# Designing a minibinder against a DUF86 domain-containing protein

The target is a bacterial DUF86 domain-containing protein, possibly a single domain of it.

Target sequence: MVTVVYFVDRELLGERLEYYKQLLTFFSEKESWNALEEKLALERVIHMSIETMIDVGNQMIDGFIMRDPGSYDDVIDILIDERVIEASDGKSLKRVIQLRKQLLQEYTVIDHNMLINIMKEELKVLITFPQKVRAYLENELGPVSAFLPQKNRQ

The site combines loops near both ends of the target with the end of a helix and the loop that follows it. The binder has 77 residues and three helices.

Starting binder: GEEELRRLIEELLRDAIDEQLLEVSEEDFQQIVQAILERVIKGNIGEARLRRFIKRYVAHEAKKAYAASGLGERLLQ

The two are predicted to dock like this:
């Protein structure tokens, strides 16, 4: 009998995926980002979308004993290697991940139009990421445990 | 080597199974050990990560096993 060995905190993963979708929905529905508070919200939405995506990726890596990542880009590469996502998906996700440099290191000179344009261009791939994760989980997980409670606890 | 890694996985898995008051057939035990071994080798997984994974995996399986049996969460006597 071949048993799939994994551990994924499904509740935490679900919470992360729902938050990620909430951020992307907010981005997709907002028509302009001109006021200062809107620009700050844009920065937060993008940054947390990236962080949440990476947290989900790490949860998958840990739960399925995938190799250790060396960087955020490597998280994406591992997911491609394990066929959670396609290579074309990975290219798009890495492009979004690169926005972290502006958000974290160059925050006094952020080009908000560039942020918006890149997010819009990659939005379709960003939005489908939760579906890819959930599809992988459905294909790899079964409900039955090989373990039984001990009987006669003496 | 691979034999030393296999022995470590067996020890860690057996310890976690005992801690959670579970039992498993020898056939299933060896299949689980082999599955873990293959993943650890493929990914060059470090010992600290392996220890954490096995503990979490068995604890989660215990919850499933006790729920299915109608005993609820693990009971201490």
């Amino acid at each position: 009998m071949v048993t799939v060995v994994y551990f994924v905190d499904r509740e935490l993963l679900g919470e992360r995926l729902e938050y990620y979708k909430q951020l992307l929905t907010f981005f997709s529905e907002k028509e302009s980002w001109n006021a200062l508070e809107e620009k700050l919200a844009l920065e937060r939405v993008i940054h947390m979308s990236i962080e949440t995506m990476i947290d989900v990726g790490n949860q998958m890596i840990d739960g399925f004993i995938m190799r250790d990542p060396g960087s955020y880009d490597d998280v994406i590469d591992i997911l491609i290697d394990e066929r959670v996502i396609e290579a074309s998906d990975g290219k798009s996700l890495k492009r979004v991940i690169q926005l972290r440099k502006q958000l974290l290191q160059e925050y006094t000179v952020i080009d908000h139009n560039m942020l918006i344009n890149i997010m819009k261009e990659e939005l379709k791939v960003l939005i489908t990421f939760p579906q890819k994760v959930r599809a992988y989980l459905e294909n790899e997980l079964g409900p039955v445990s090989a373990f039984l409670p001990q009987k006669n606890r003496q | 080597g691979e034999e030393e890694l296999r022995r470590l996985i067996e020890e860690l898995l057996r310890d976690a199974i005992d801690e959670q008051l579970l039992e498993v057939s020898e056939e299933d035990f060896q299949q689980i050990v082999q599955a873990i071994l293959e993943r650890v080798i493929k990914g060059n997984i470090g010992e600290a990560r392996l220890r954490r994974f096995i503990k979490r995996y068995v604890a989660h399986e215990a919850k499933k096993a006790y729920a299915a049996s109608g005993l609820g969460e693990r009971l201490l006597q």

The main target segments involved are Met1 to Phe7, Ile61 to Asp68 with nearby Glu82, and Ser145 to Arg153. All structures and binding outcomes here are computed predictions, not measurements. Each step mutates the current lead, the best design so far. Mutated residues always belong to the binder, and the partners they touch belong to the target.

## Step 1: p.Gly43Asn

Gly43, in helix 2, only grazes target Arg67 and Asp68. The variant's predicted binding outperforms the starting design, and it becomes the current lead.

Asn43 hydrogen-bonds to the backbone of target Ile65 and rests against Met66 and Arg67. This new polar anchor probably outweighs the losses elsewhere, which include binder Lys42's salt bridge to target Glu82.

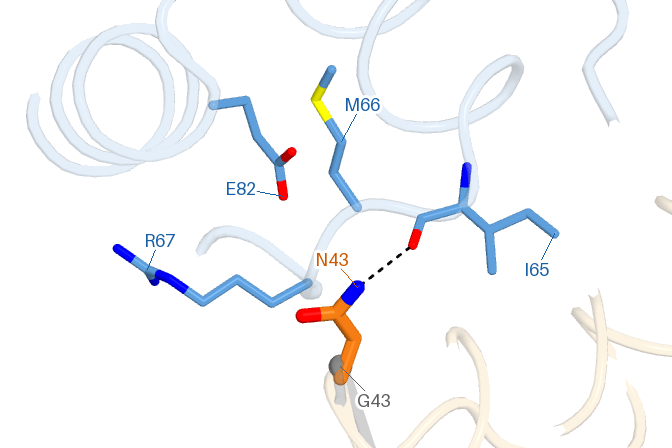
Close-up of p.Gly43Asn with target Ile65, Met66, Arg67 and Glu82, with the old residue gray, the new one orange and the target blue. Each close-up shows one of several predicted models, with close polar atoms joined by dashes; only those that persist from model to model count as bonds in the text.

## Step 2: p.Tyr57Ile

Tyr57, in helix 3, lies against target Val5 and Phe147. Introduced into this binder, the mutation is a large setback for predicted binding.

Ile57 touches target Phe7 instead, and binder Val24 also loses Phe147. The long aromatic side chain seems to bridge the target's two terminal segments in a way isoleucine cannot.

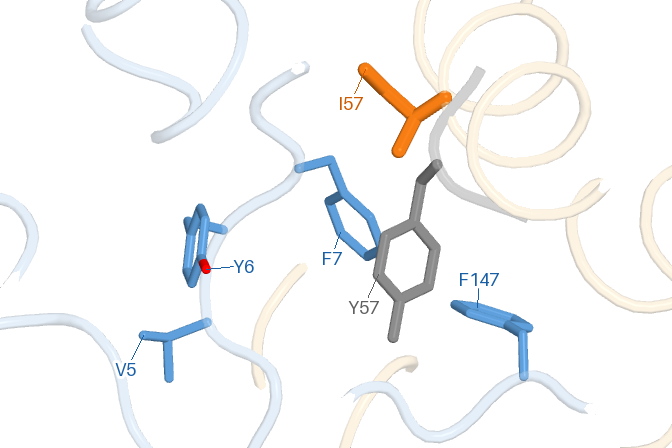
Close-up of p.Tyr57Ile with target Val5, Phe7 and Phe147.

## Step 3: p.Leu22Val/p.Ala48Lys/p.His60Asp/p.Leu76Pro

Loop residue Leu22 touches target Phe147, and His60 in helix 3 touches Phe7. Ala48 and Leu76 have no lasting partner. The set is predicted to be beneficial for binding, and all four mutations are carried forward.

Val22 reaches both Phe147 and Leu148, Asp60 keeps Phe7, and Lys48 and Pro76 stay unengaged. Helix 2 gains contacts with target Val2 and Ile65. Broader nonpolar packing may explain the gain, but no single mutation can be credited.

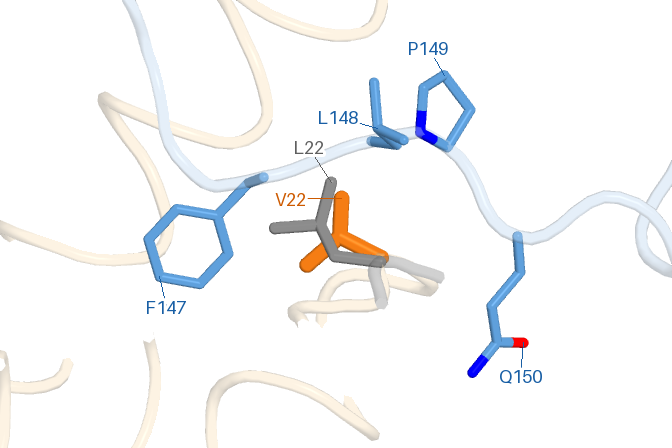
Close-up of p.Leu22Val with target Phe147 and Leu148.

## Step 4: p.Leu21Ile/p.Glu23Arg/p.Tyr57Val/p.Tyr66Val

Loop residues Leu21 and Glu23 pair backbone to backbone with target Gln150 and Leu148, respectively. Tyr57 spans Val5 and Phe147, while Tyr66 meets Pro149 and Arg153. The variant's modelled binding falls far below the current lead's.

The backbone bonds survive, but Val57 shifts to Phe7 and Val66 has no stable contact. Removing the two aromatic rings is a plausible cause.

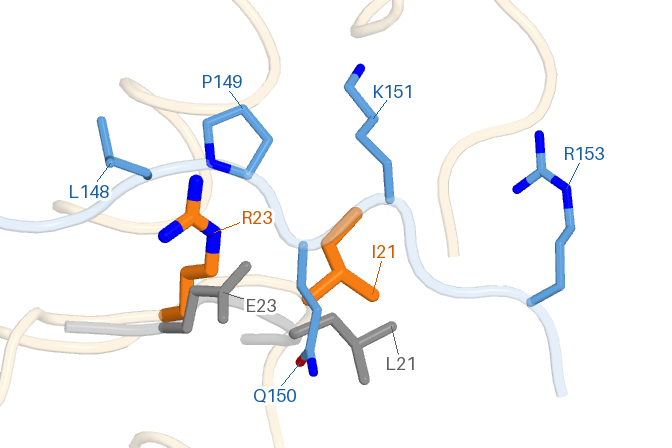
Close-up of p.Leu21Ile/p.Glu23Arg with target Leu148 and Gln150.

## Step 5: p.Glu23Met/p.Arg39Ile/p.Asn43Asp/p.Phe53Tyr

Glu23 contacts target Leu148 and Gln150. In helix 2, Arg39 bonds to Glu82 and the Phe64 backbone, and Asn43 to the Ile65 backbone. Phe53, in helix 3, sits among Val5, Tyr6 and Ile65. Together, the mutations are a severe setback for computed binding.

The binder cannot be placed reliably, so no contacts are available to explain the result.

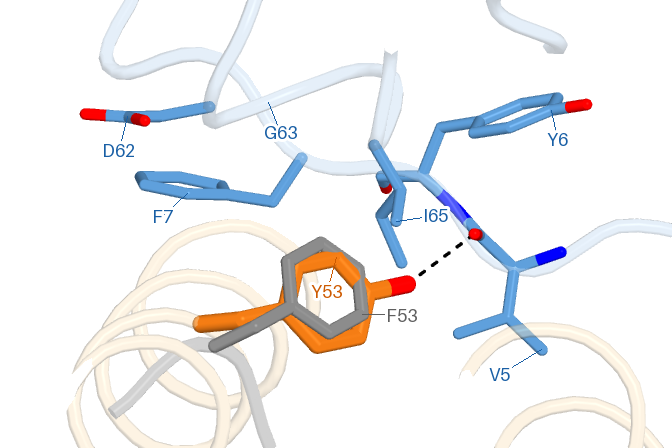
Close-up of p.Phe53Tyr with target Val5, Tyr6 and Ile65.

## Step 6: p.Val22Tyr/p.Glu23Met/p.Asn43Tyr/p.Ala65Leu

Val22 and helix 3's Ala65 both touch target Phe147 and Leu148. Glu23 bonds to the Leu148 backbone, and Asn43 to that of Ile65. The set is predicted to be strongly detrimental to binding.

Tyr22 merely brushes Leu148, and positions 23 and 43 lose those hydrogen bonds. Tyr43's new bond to Glu82 and Leu65's reach to Pro149 apparently do not compensate.

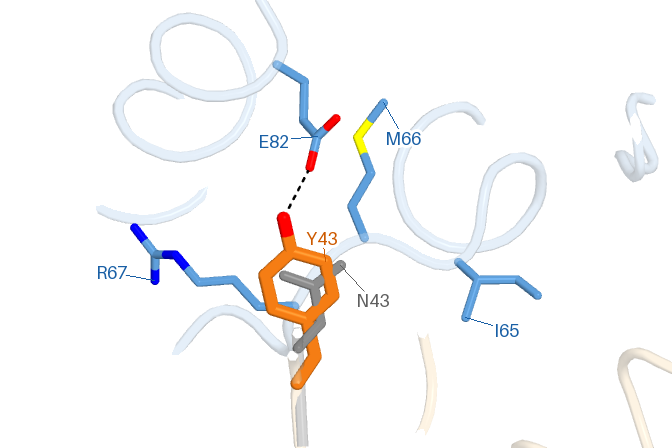
Close-up of p.Asn43Tyr with target Met66, Arg67 and Glu82.

## Step 7: p.Leu21Gly/p.Val24Ile/p.Asp28Glu/p.Arg56Asn

Leu21 pairs with target Gln150, Val24 touches Ala146 and Phe147, Asp28 meets Val2 and Ala146, and Arg56 leans on Phe7. The variant's predicted binding parallels the current lead, which stays in place.

The new residues keep these partners except Val2, which also slips from binder Gln31 and Ile32. That contact looks dispensable.

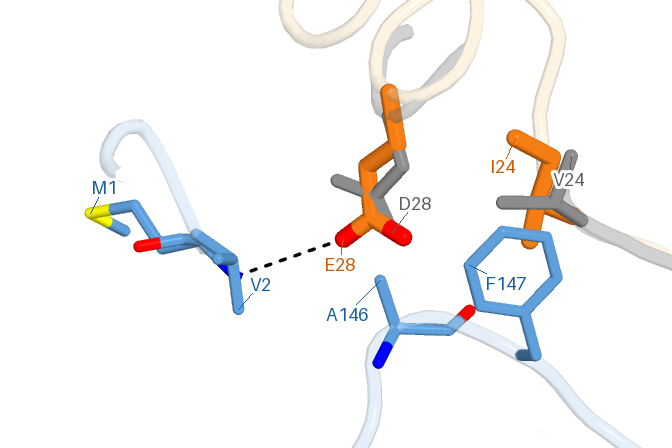
Close-up of p.Val24Ile/p.Asp28Glu with target Val2, Ala146 and Phe147.

## Step 8: p.Arg49Tyr

Arg49, in helix 3, forms salt bridges with target Asp62 and Asp68 and hydrogen-bonds to the Ile61 and Met66 backbones. In this binder, the mutation is a major setback for modelled binding.

Tyr49 bonds to the Asp62 backbone and lies against Asp62 and Ile65, but the salt bridges are gone. This acidic patch probably needs arginine's positive charge and multiple hydrogen-bond donors.

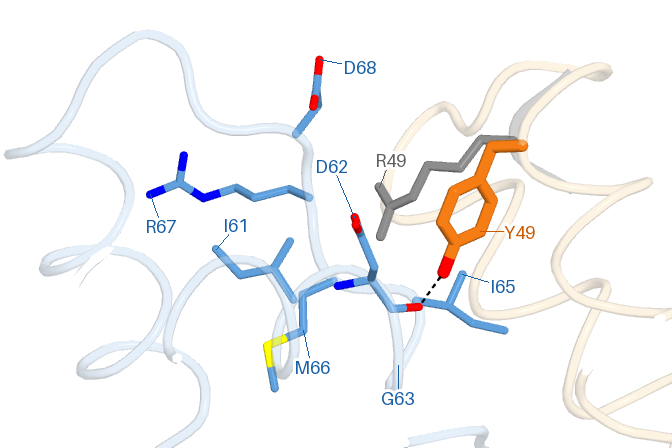
Close-up of p.Arg49Tyr with target Ile61, Asp62, Met66 and Asp68.

## Step 9: p.Asn43Glu

Asn43 bonds to the target's Ile65 backbone and touches Met66 and Arg67. The mutation is predicted to be detrimental to binding.

Glu43 keeps the packing, loses the hydrogen bond and brings a negative charge near target Glu82. Both the missing donor and the repulsion may contribute.

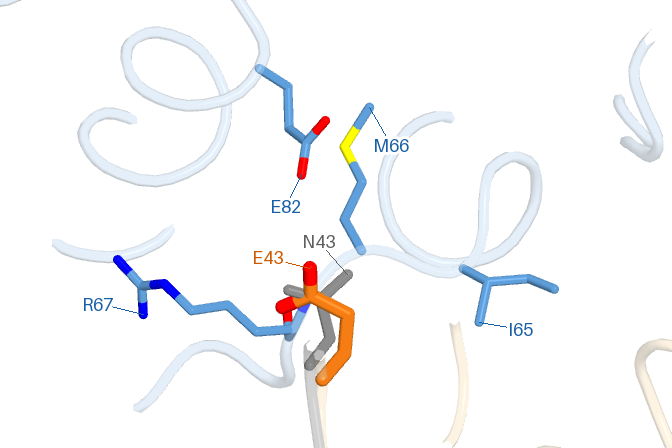
Close-up of p.Asn43Glu with target Ile65 and Glu82.

## Step 10: p.Arg56Asn

Arg56, in helix 3, rests on target Phe7. The variant's computed binding matches the current lead, and it is not adopted.

Asn56 still touches Phe7, suggesting that neither length nor charge matters much here.

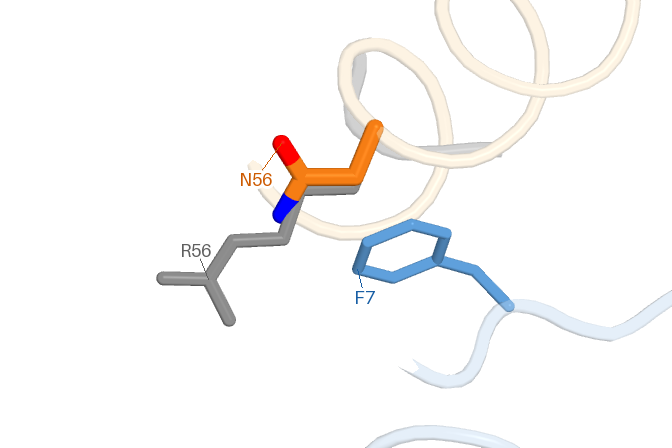
Close-up of p.Arg56Asn with target Phe7.

## Step 11: p.Asp15Gln/p.Leu21Ser/p.Asp28Glu/p.Gln31Asn

Asp15, in helix 1, has no regular partner, and Leu21 pairs with target Gln150. In helix 2, Asp28 touches Val2 and Ala146, while Gln31 bonds to the Val2 backbone. The set is a neutral change for predicted binding and is not kept.

Ser21 retains the pairing and Gln15 stays unengaged. Glu28 hydrogen-bonds to Thr3, which Asn31 only skims. Again, losing Val2 appears to cost little.

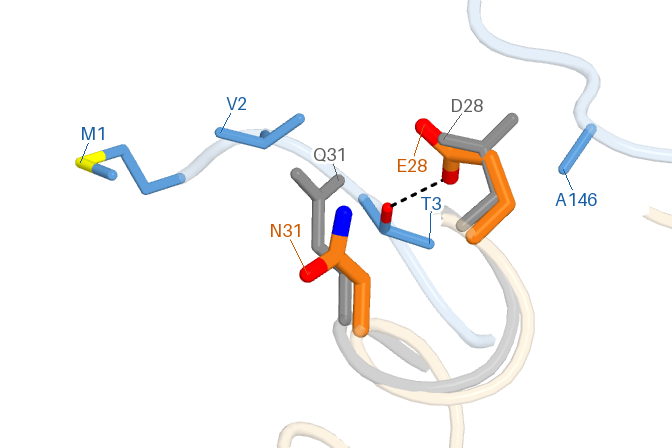
Close-up of p.Asp28Glu/p.Gln31Asn with target Val2, Thr3 and Ala146.

## Step 12: p.Glu23Leu/p.Val24Arg/p.Asp28Tyr/p.Tyr57Val

Glu23 pairs with target Leu148, Val24 and Asp28 share Ala146, and Tyr57 spans Val5 and Phe147. The mutations are predicted to be highly detrimental to binding.

The loop changes register: binder Val22 now pairs with Leu148 and Arg24 with Ala146, while Leu21 releases Gln150. Leu23 meets Phe147, Tyr28 reaches Val144, and Val57 loses Phe147. The slipped loop, the missing ring at 57, or both could be responsible.

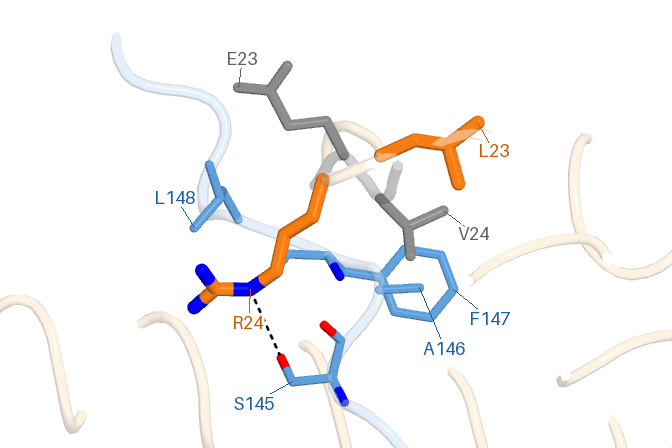
Close-up of p.Glu23Leu/p.Val24Arg with target Ser145 to Leu148, with the old binder overlaid on the new pose.

## Step 13: p.Leu21Ser

Leu21 pairs through its backbone with target Gln150. The variant's expected binding parallels the current lead, which is retained.

Ser21 makes the same bond, which likely explains why the side chain matters so little.

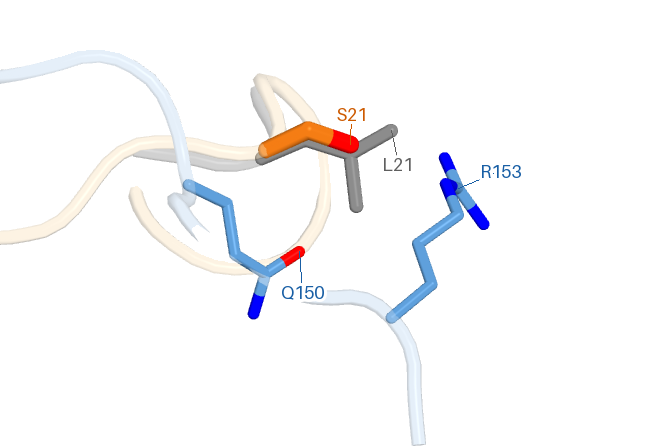
Close-up of p.Leu21Ser with target Gln150 and Arg153.

## Step 14: p.Asp28Glu

Asp28 sits against target Val2 and Ala146. Introduced alone, the mutation is neutral for modelled binding and is not carried forward.

Glu28 preserves the charge and the Ala146 contact but gives up Val2, consistent with a tolerant edge of the interface.

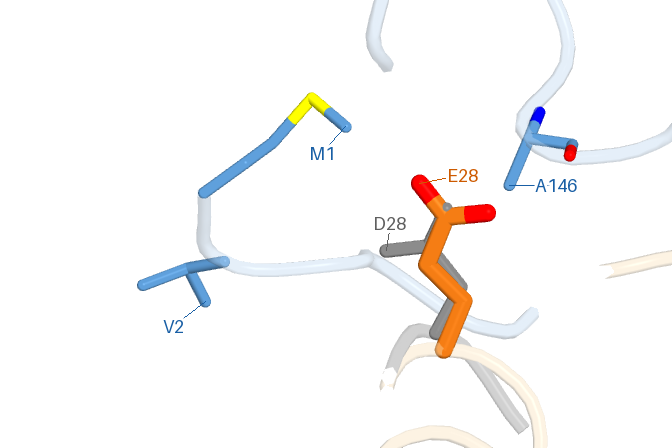
Close-up of p.Asp28Glu with target Val2 and Ala146.

## Step 15: p.Val22Glu/p.Glu23Trp/p.Phe53Tyr/p.Ala65Leu

Val22 and Ala65 touch target Phe147 and Leu148, Glu23 pairs with Leu148, and Phe53 contacts Val5, Tyr6 and Ile65. The set is predicted to be very harmful to binding.

Glu22 takes over the Leu148 pairing, Trp23 moves to Ala146 and Phe147, and binder Leu21 loses Gln150. Tyr53 keeps only Ile65, and Leu65 only Phe147. The shifted loop and thinner packing probably both count.

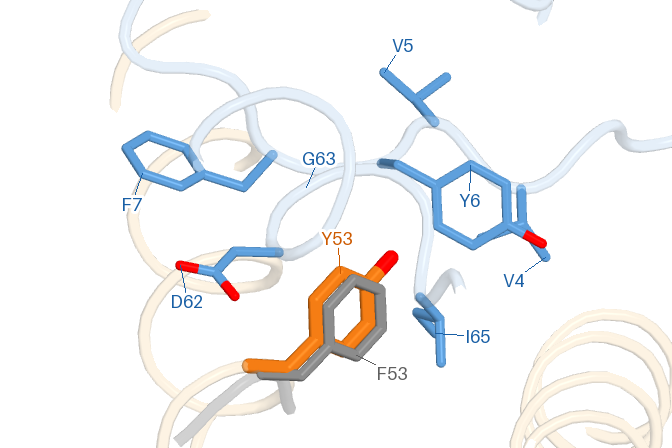
Close-up of p.Phe53Tyr with target Val5, Tyr6 and Ile65.

## Step 16: p.Val24Ile

Loop residue Val24 lies against target Ala146 and Phe147. The variant's predicted binding is level with the current lead, so valine stays.

Ile24 keeps both partners, and its extra carbon seems to fit without adding anything.

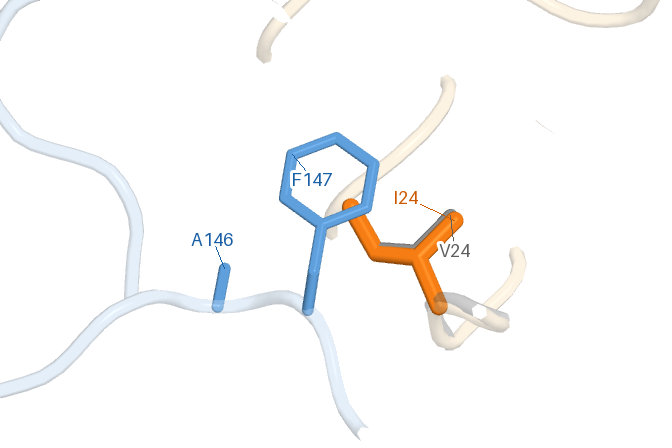
Close-up of p.Val24Ile with target Ala146 and Phe147.

## Step 17: p.Asp60Ser

Asp60 touches target Phe7. The mutation is a neutral change for computed binding and is not adopted.

Ser60 also touches Phe7, so the negative charge appears unnecessary.

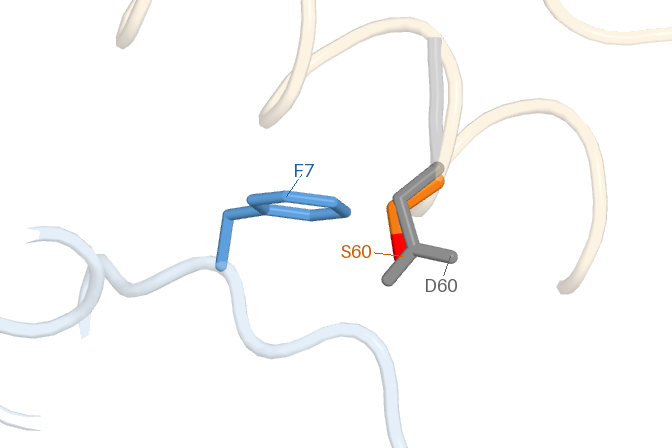
Close-up of p.Asp60Ser with target Phe7.

## Step 18: p.Glu23Tyr/p.Ile32Val/p.Asn43Ile/p.Arg49Tyr

Glu23 pairs with target Leu148, and Ile32 in helix 2 touches Val2, Val5 and Phe147. Asn43 bonds to the Ile65 backbone, and Arg49 bridges Asp62 and Asp68. The set is predicted to be severely detrimental to binding.

Tyr23 keeps the pairing, but Val32 loses Phe147, Ile43 makes only glancing contact, and Tyr49 has no stable partner. Losing both polar anchors is a likely cause, in line with steps 8 and 9.

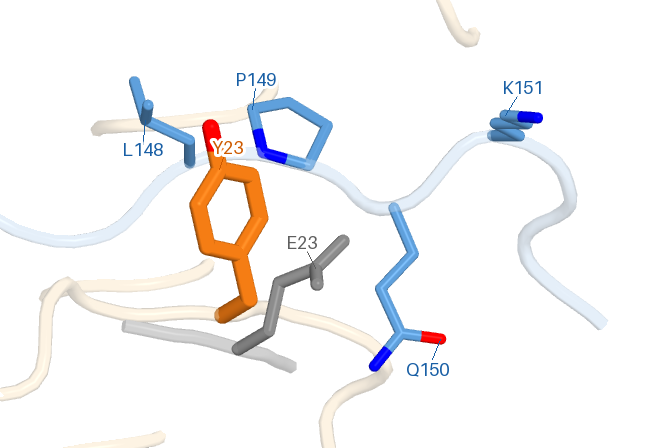
Close-up of p.Glu23Tyr with target Leu148 and Gln150.

## The resulting design

The best design comes from step 3 and carries p.Leu22Val/p.Gly43Asn/p.Ala48Lys/p.His60Asp/p.Leu76Pro. Its predicted binding is far better than the starting design's, and its interface is modelled with confidence.

Final binder: GEEELRRLIEELLRDAIDEQLVEVSEEDFQQIVQAILERVIKNNIGEKRLRRFIKRYVADEAKKAYAASGLGERLPQ

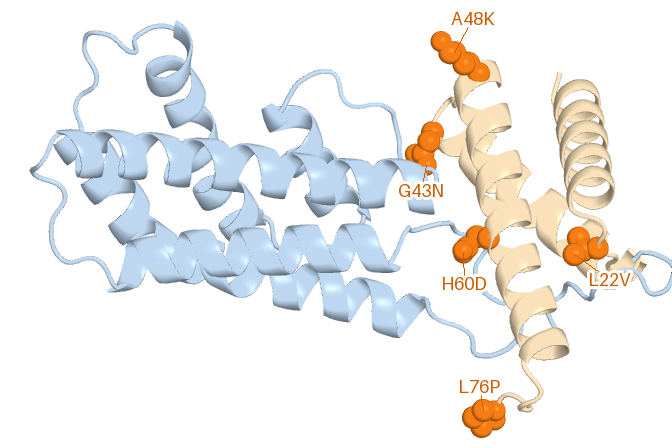
The whole final complex, with the target pale blue, the binder pale orange and side chains that differ from the start as orange spheres.

## What this target wants from a binder

The predictions favor three binder anchors, each supported by a single mutation. Arg49 supplies positive charge to target Asp62 and Asp68. Asn43 offers a neutral hydrogen-bond donor to the target's Ile65 backbone. Tyr57 lays an aromatic ring across target Val5 and Phe147.

They also favor a binder loop whose positions 21 and 23 pair with the backbones of target Gln150 and Leu148, with compact nonpolar side chains at 22 and 24. Binder Glu23 and Phe53 look worth keeping, as do Arg39 and Tyr66: every variant altering them fares far worse in prediction, although none is changed alone. Binder positions 21, 28, 56 and 60 tolerate the single mutations tried, as does 24 with isoleucine.

The predictions argue against a smaller branched residue at 57, an acid at 43, trading the charge at 49 for a ring, and combinations that push the loop out of register.